# Reading mutations in an antibody against acyl carrier protein

The target is an acyl carrier protein from Gammaproteobacteria: MSNVVRDFIVSLLEKKQAIPAVLDINDYRFMESGHIDSLAVMKFILQIEDKFDIEISDEDMLSQQFQTVGGLSAIVNEKIGLK

The starting binder is an antibody Fv: VH: EVQLVESGGGLIQPGGSLRLSCAASGLTISKHKMSWVRQAPGKGLEWVSVIKSRGGTYYADSVKGRFTISRDNSKNTLYLQMNSLRAEDTAVYYCARSNVYIDSWGQGTLVTVSS VL: DIQMTQSPSSLSASVGDRVTITCQASQDVLKFLNWYQQKPGKAPKLLIYDATSLQTGVPSRFSGSGSGTDFTFTISSLQPEDIATYYCQQSDGTPWTFGQGTRLEIK

The two are predicted to dock like this:
């Protein structure tokens, strides 16, 4: 898993508000925590899609992987690798 | 093996137009973010334009309104239409695959704008 | 625009020397910093991407480090074929921008 994808996702989250101290940032749940609400999630995803020139599908967004920073990073890295 | 081959450069007078082409093999242009990067003789590298896989485009301020990036996916070819050329546009123009960084460069084609 | 400043602009070193080139971004670019080598008359070639990652086929004597605004490119033991101009480039913000280049010569 590329560090630059995770770092970018973390940077977007931190621009909005500080991420609480956690043992492993990959396990952080950005929607469940209230960090990114349902109104903001499309802007968040569009920023990621634009940065890496990829598409995050509705199926991706419904997946369990989507729920965490680490899982979202894995989805994005997979999309980059398919190019 | 990815190969990018530029063509269409040459000598042109100020105010003239040229269209550069970049034929790609070993990659499908429509799946990638593709850029034009230029280098004036003896100078550094300057990003000129990009077309994203989903079609969005960006231009450096120095070329906005004069240059147009496009592609023909059926020919797997990237284009740069250059209009209203100026002396400062004199450079080698490189085609580049530029998804997250530039991982493939063409050999370049020289554009000289001089009276 | 994000300005990229390389140091030095040129340098001369002997075969076997350790060579260090620095690159400073005008704002935080995380690790979206890449290094390219350009030999005379040739297109640039990617050496290091994402600040520290070595591109496939690039000799291990080349390395990169740093994050944020300050980045370093190192050749651990200079070889004759390393005569080139080296460029850093940030890929965090639009427009993508390059350093002015560092011309490396053998003494």
């Amino acid at each position: 898993m590329s560090n630059v994808v995770r770092d970018f996702i973390v940077s977007l989250l931190e621009k909005k508000q500080a991420i609480p101290a956690v043992l492993d940032i990959n396990d952080y749940r950005f929607m469940e925590s209230g960090h990114i609400d349902s109104l903001a999630v499309m802007k968040f995803i569009l920023q990621i899609e634009d940065k890496f020139d990829i598409e995050i599908s509705d199926e991706d967004m419904l997946s369990q992987q989507f729920q965490t920073v680490g899982g979202l990073s894995a989805i994005v890295n997979e999309k980059i690798g398919l190019k | 093996e990815v190969q990018l081959v530029e063509s269409g450069g040459g000598l042109i007078q100020p105010g003239g137009s040229l269209r550069l082409s970049c034929a790609a093999s070993g990659l499908t242009i429509s799946k990638h973010k593709m850029s034009w990067v230029r280098q004036a003789p003896g100078k550094g590298l300057e990003w000129v334009s990009v077309i994203k896989s989903r079609g969005g485009t960006y231009y450096a301020d120095s070329v906005k309104g004069r240059f147009t990036i496009s592609r023909d996916n059926s020919k797997n070819t990237l284009y740069l239409q250059m209009n209203s050329l100026r002396a400062e546009d004199t450079a080698v123009y490189y085609c580049a695959r530029s998804n997250v960084y530039i991982d493939s460069w063409g050999q370049g084609t020289l554009v000289t704008v001089s009276s | 625009d994000i300005q990229m400043t390389q140091s030095p602009s040129s340098l001369s070193a002997s075969v076997g020397d350790r060579v260090t080139i620095t690159c400073q971004a005008s704002q935080d670019v995380l690790k979206f910093l890449n290094w390219y080598q350009q030999k005379p008359g040739k297109a640039p070639k990617l050496l290091i991407y994402d600040a520290t990652s070595l591109q496939t086929g690039v000799p291990s004597r080349f390395s990169g480090s740093g994050s944020g605004t300050d980045f370093t490119f190192t050749i651990s033991s200079l070889q004759p074929e390393d005569i080139a101009t080296y460029y850093c480039q940030q890929s965090d913000g639009t427009p993508w921008t390059f350093g002015q280049g560092t011309r490396l010569e053998i003494k």

Binder residues are marked VH or VL and numbered sequentially along each chain, not by an antibody scheme. Every structure and binding outcome here is computed rather than measured.

The site spans the target's helical residues V4, F8 and E49 to F52, the loop that follows from D53, and the final residue, K83. At the start, VL faces the part around V4, F8, K51 and F52, while VH faces the acidic E49, D50 and D53 and reaches K83. Each mutant is made from the incumbent, the best design so far, and compared with it.

## 1. VL L30→Y, D50→F and D92→E

Should we expect VL L30→Y, D50→F and D92→E to leave binding intact, or change it? Change it, much for the worse, according to the prediction.

In the incumbent, VL L30 grazes target D7, F8 and S11, VL D50 rests against target V4, and VL D92 holds target K51 by a salt bridge and a backbone hydrogen bond. The mutant cannot be placed on the target with confidence. The new rings may crowd the helix, but no single mutation can be blamed.

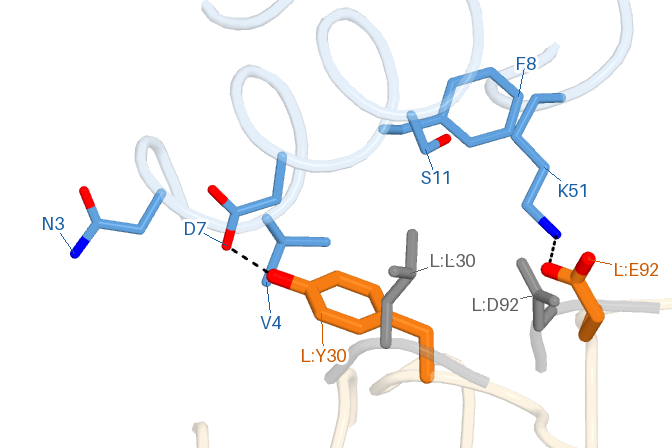
VL L30→Y and D92→E near target D7, F8, S11 and K51, with old side chains in gray, new ones in orange and target residues in blue. The close-ups each come from a single predicted structure, whose polar contacts are dashed; the text counts only contacts that most of the models share.

## 2. VH K31→R and Y58→T, VL D92→G

Are VH K31→R, VH Y58→T and VL D92→G expected to increase affinity? No; a large decrease is expected.

VH K31 makes a backbone hydrogen bond to target K83, which arginine could in principle keep, and VH Y58 has no steady contact. Glycine at VL 92 removes the side chain that pairs with target K51 and may loosen CDR-L3. No reliable pose emerges, so the cause stays open.

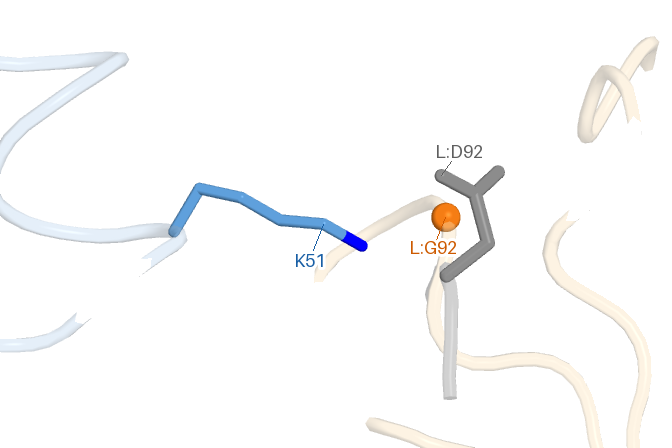
VL D92→G beside target K51.

## 3. VH H32→E and K52→R, VL L30→K

Will the target be bound less tightly after VH H32→E, VH K52→R and VL L30→K? Yes, far less tightly, the modelling suggests.

VH H32 lies against target K83, VH K52 forms a salt bridge with target D50 and touches target D53, and VL L30 skims the helix at target F8. Glutamate near a lysine and arginine near an aspartate look sensible, yet the predicted complex becomes uncertain. Matching charges is apparently not enough, although the mutations cannot be judged separately.

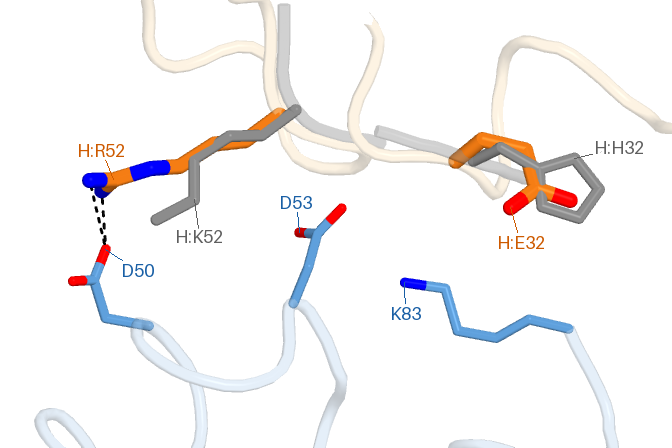
VH K52→R and H32→E with target D50, D53 and K83.

## 4. VL D50→P

Does predicted binding survive VL D50→P intact? No, it weakens.

Proline in CDR-L2 packs against target V4, as the aspartate does. The losses are across the interface: VH K31 loses its backbone hydrogen bond to target K83, VH N99 leaves that same residue, and VH K33 leaves target D53. Proline's constrained backbone may shift how the whole Fv sits. The incumbent stays.

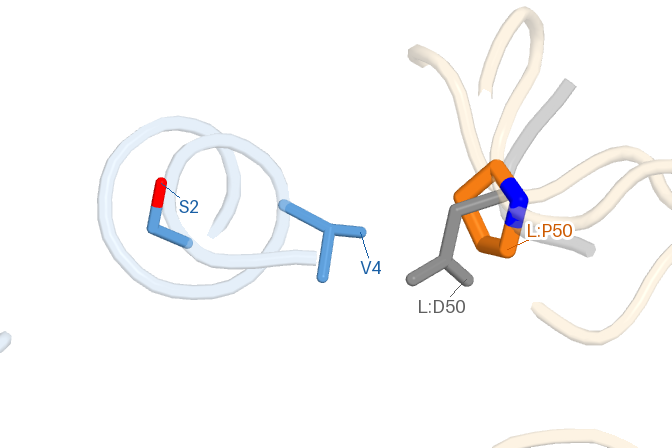
VL D50→P next to target S2 and V4.

## 5. VL F32→D

What is the computed verdict on VL F32→D? Strongly detrimental.

This CDR-L1 phenylalanine nestles among target V4, F8, F52 and K51, a largely hydrophobic patch. With aspartate, no dependable binding geometry is found. A short, charged side chain probably covers the patch poorly and is costly to pull out of water, even with a lysine nearby.

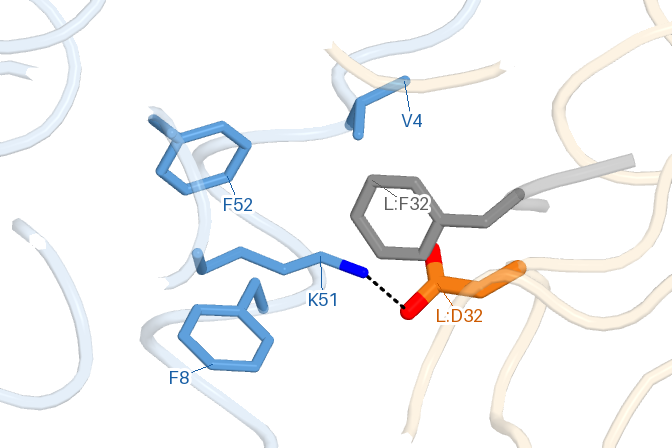
VL F32→D among target V4, F8, K51 and F52.

## 6. VL F32→M

Should the VL F32→M mutant bind the target worse than the incumbent? No, it is predicted to bind about as well.

Methionine keeps contact with target V4, K51 and F52 but gives up target F8, which VL L30 now packs against. VH S53 gains a hydrogen bond to target K83, while VH K33 and N99 lose their packing and VL S91 loses its backbone hydrogen bond to target K51. Set beside aspartate, this suggests that hydrophobic bulk matters more here than an aromatic ring. With no gain, F32 is retained.

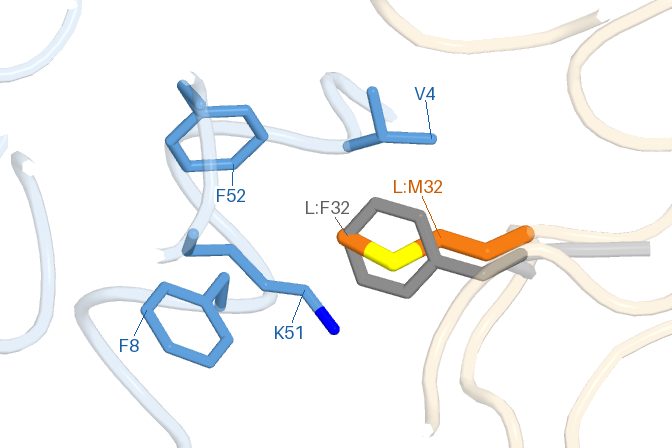
VL F32→M against target V4, F8, K51 and F52.

## 7. VH H32→N

Should we expect VH H32→N to leave binding intact, or change it? Change it, and the predicted change is for the better.

In CDR-H1, histidine presses on target K83, whereas the smaller asparagine only brushes target K83 and D53. VH S53 gains a hydrogen bond to target K83, perhaps because there is more room. However, VH K33 eases away from target D53 and VL S91 loses its bond to target K51, so the contacts do not fully explain the gain. This mutant becomes the incumbent.

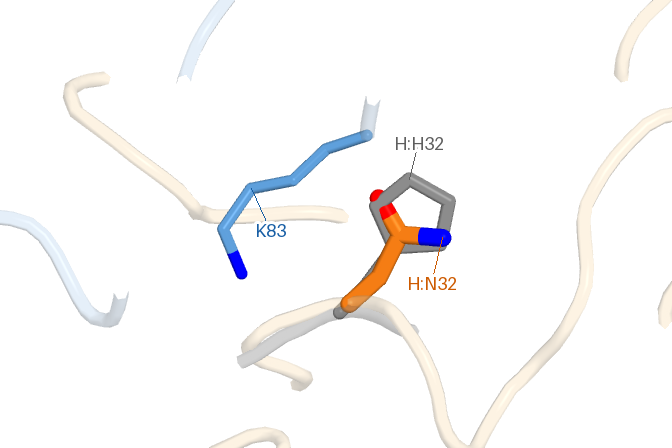
VH H32→N beside target K83.

## 8. VH R54→I, VL K31→Y and F32→M

Are VH R54→I, VL K31→Y and VL F32→M expected to increase affinity? No; a steep decrease is expected.

VH R54 makes a salt bridge with target E49 and a hydrogen bond to the backbone of target I54, and an isoleucine side chain can do neither. VL K31 only just reaches target V4 and D7. The mutant has no convincing pose. Since VL F32→M alone is tolerated in the starting design, suspicion falls on the other mutations or on the combination.

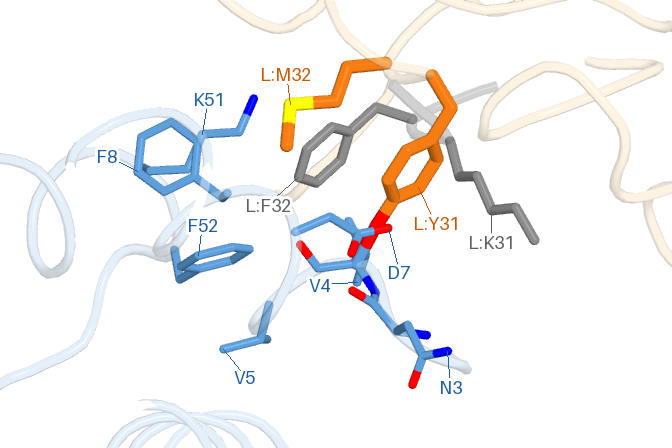
VL F32→M and K31→Y near target V4, D7, F8, K51 and F52.

## 9. VH K52→G

Will the target be bound less tightly after VH K52→G? Yes, much less tightly in the prediction.

In the incumbent, this CDR-H2 lysine engages target D50 through both a salt bridge and a hydrogen bond to its backbone, and also lies against target D53. With glycine, confidence in the complex collapses. Losing a long, positive side chain at this acidic spot is the likely cause, though added loop flexibility could contribute.

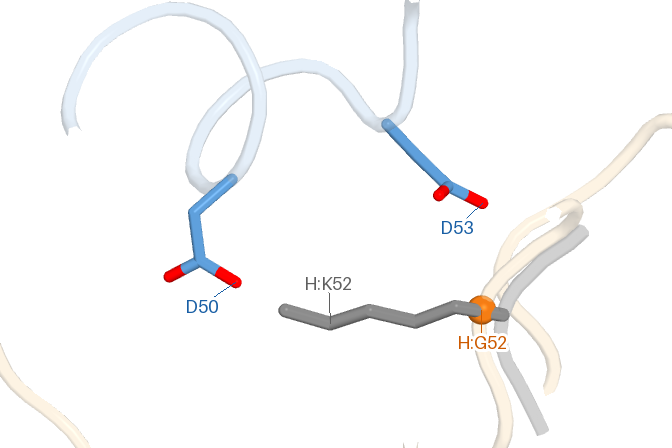
VH K52→G with target D50 and D53.

## 10. VH S53→H, VL L30→K and F32→W

Does predicted binding survive VH S53→H, VL L30→K and VL F32→W intact? No, it weakens sharply.

VH S53 hydrogen-bonds to target D53 and K83, VL L30 now packs against target F8 and S11, and VL F32 covers the hydrophobic patch. The mutant cannot be positioned reliably. Histidine and tryptophan may be too large, and lysine may suit target F8 poorly. VL L30→K also appears in the third mutant, but never alone, so its share is unknown.

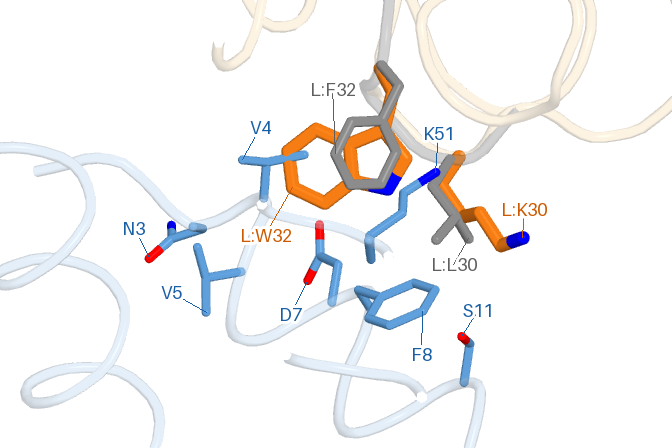
VL F32→W and L30→K, laid onto the earlier design's pose, near target V4, F8, S11 and K51.

## 11. VH K33→H

What is the computed verdict on VH K33→H? Severely detrimental.

VH K33 makes only glancing contact with target D53, yet histidine leaves no trustworthy pose. So light a contact does not explain so large an effect. The lysine may supply useful positive charge near the acidic loop, or the ring may disturb the neighbouring binder loops.

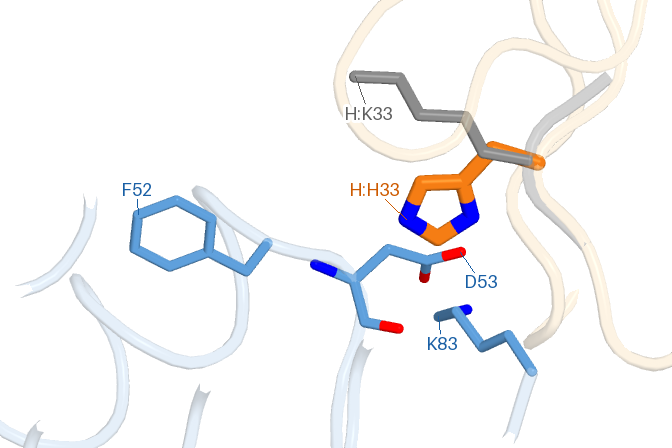
VH K33→H, laid onto the earlier design's pose, near target F52, D53 and K83.

## 12. VH R54→Q

Should the VH R54→Q mutant bind the target worse than the incumbent? Yes, far worse by prediction.

Glutamine can still donate hydrogen bonds, but it is shorter than arginine and cannot form the salt bridge with target E49. No well-defined complex is predicted. This mutation isolates the position and suggests that charge and reach both matter, which also fits the eighth mutant, with isoleucine here.

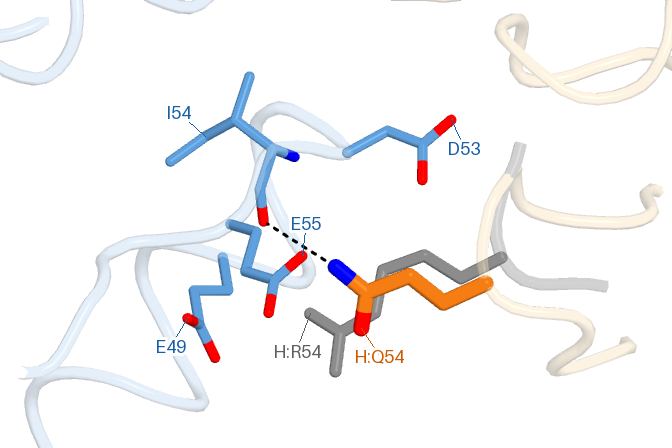
VH R54→Q facing target E49, D53, I54 and E55.

## 13. VH G56→K

Should we expect VH G56→K to leave binding intact, or change it? Change it, with an improvement predicted.

Glycine has no steady contact, and lysine just reaches target D50. VH K33 settles back against target D53, while VH K52 leaves that residue and VH S53 loses its bond to target K83. The direct contact is light, so the benefit may come from extra positive charge on CDR-H2, facing the acidic stretch. VH K56 joins VH N32 in the new incumbent.

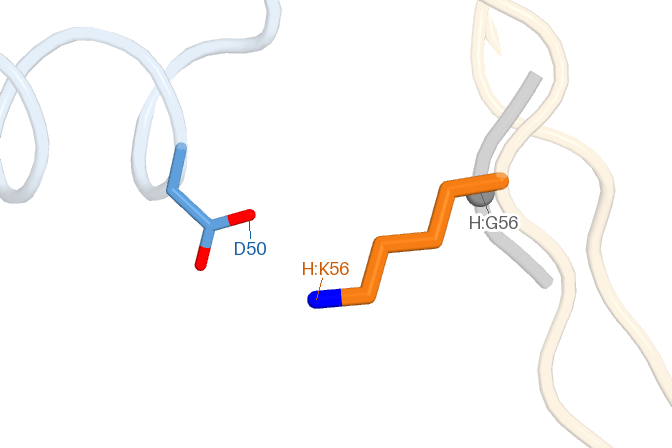
VH G56→K near target D50.

## 14. VH K31→R, VL D92→Y and T94→E

Are VH K31→R, VL D92→Y and VL T94→E expected to increase affinity? Yes, an increase is expected.

VH R31 keeps the backbone hydrogen bond to target K83, and VL 94 has no steady contact before or after. VL Y92 gives up the salt bridge with target K51 but keeps the backbone hydrogen bond, packs against target F8 and hydrogen-bonds to target K15. Elsewhere, VH K56 forms a salt bridge with target D50, VH K52 loses its bond to that residue's backbone, and VL L30 meets target D7.

Tyrosine's ring and hydroxyl suit this mixed surface, but its contribution is not isolated. The salt bridge to target K51 appears dispensable here, so its loss need not explain the second mutant. All three mutations are carried forward.

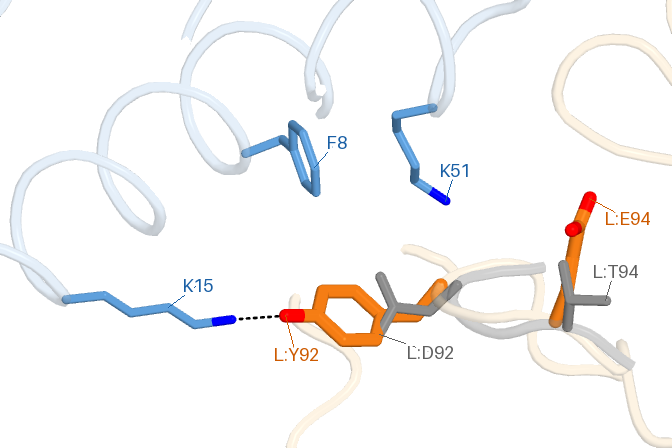
VL D92→Y and T94→E with target F8, K15 and K51.

## 15. VH N32→D, S53→I and N99→F

Will the target be bound less tightly after VH N32→D, S53→I and N99→F? Yes, far less tightly, as modelled.

VH D32 loses the faint contacts of asparagine. VH I53 keeps the backbone hydrogen bond to target D53, but trades serine's side-chain bond for packing on target D53 and K83. In CDR-H3, VH F99 extends its contact from target K83 to target D53 and I80. Meanwhile, VH R31 loses its bond to target K83 and VH V100 leaves target I80. Hydrophobic bulk and an added negative charge may both suit the surroundings of target D53 poorly, though their effects cannot be separated. The incumbent stands.

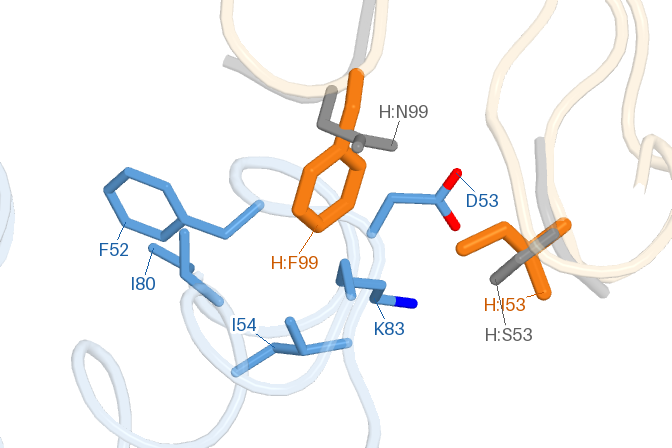
VH N99→F and S53→I near target D53, I80 and K83.

## The resulting design

The best design overall is the fourteenth mutant: VH: EVQLVESGGGLIQPGGSLRLSCAASGLTISRNKMSWVRQAPGKGLEWVSVIKSRGKTYYADSVKGRFTISRDNSKNTLYLQMNSLRAEDTAVYYCARSNVYIDSWGQGTLVTVSS VL: DIQMTQSPSSLSASVGDRVTITCQASQDVLKFLNWYQQKPGKAPKLLIYDATSLQTGVPSRFSGSGSGTDFTFTISSLQPEDIATYYCQQSYGEPWTFGQGTRLEIK

It carries VH K31→R, H32→N and G56→K with VL D92→Y and T94→E. Its interface is modelled with confidence, and it is predicted to bind far better than the starting design.

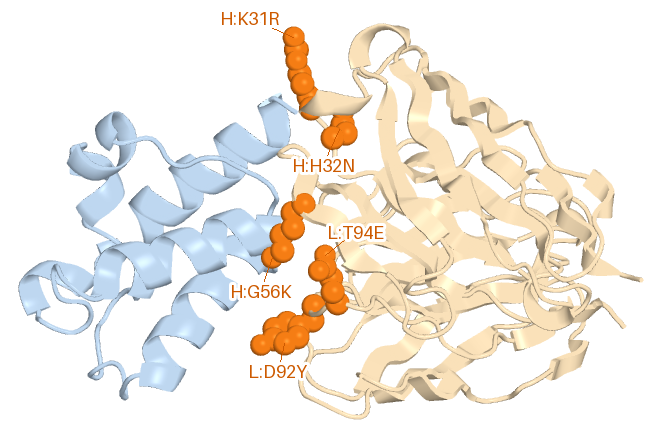
The final complex, with the target in pale blue, the binder in pale orange and the side chains that differ from the start as orange spheres.

## What this target wants

The predictions favor long, positive side chains facing the target's acidic stretch. In the final design, VH K52 and K56 pair with target D50, VH R54 pairs with target E49 and E55, and VH K33 lies against target D53. Small polar residues seem to suit the positions nearby: serine at VH 53, which hydrogen-bonds to target D53, and asparagine at VH 32. VH R31, N99 and V100 hold the target's end at K83 and I80.

At VL 32, the predictions favor phenylalanine or methionine over target V4, K51 and F52. Tyrosine at VL 92, reaching target F8 and K15, is part of a favorable combination, and VL S91 and Y92 both make backbone hydrogen bonds to target K51.

They disfavor aspartate at VL 32, proline at VL 50, and the uncharged replacements tried at VH 33, 52 and 54. Bulky residues at VH 53 and 99 also call for caution, though that evidence comes only from combined mutations.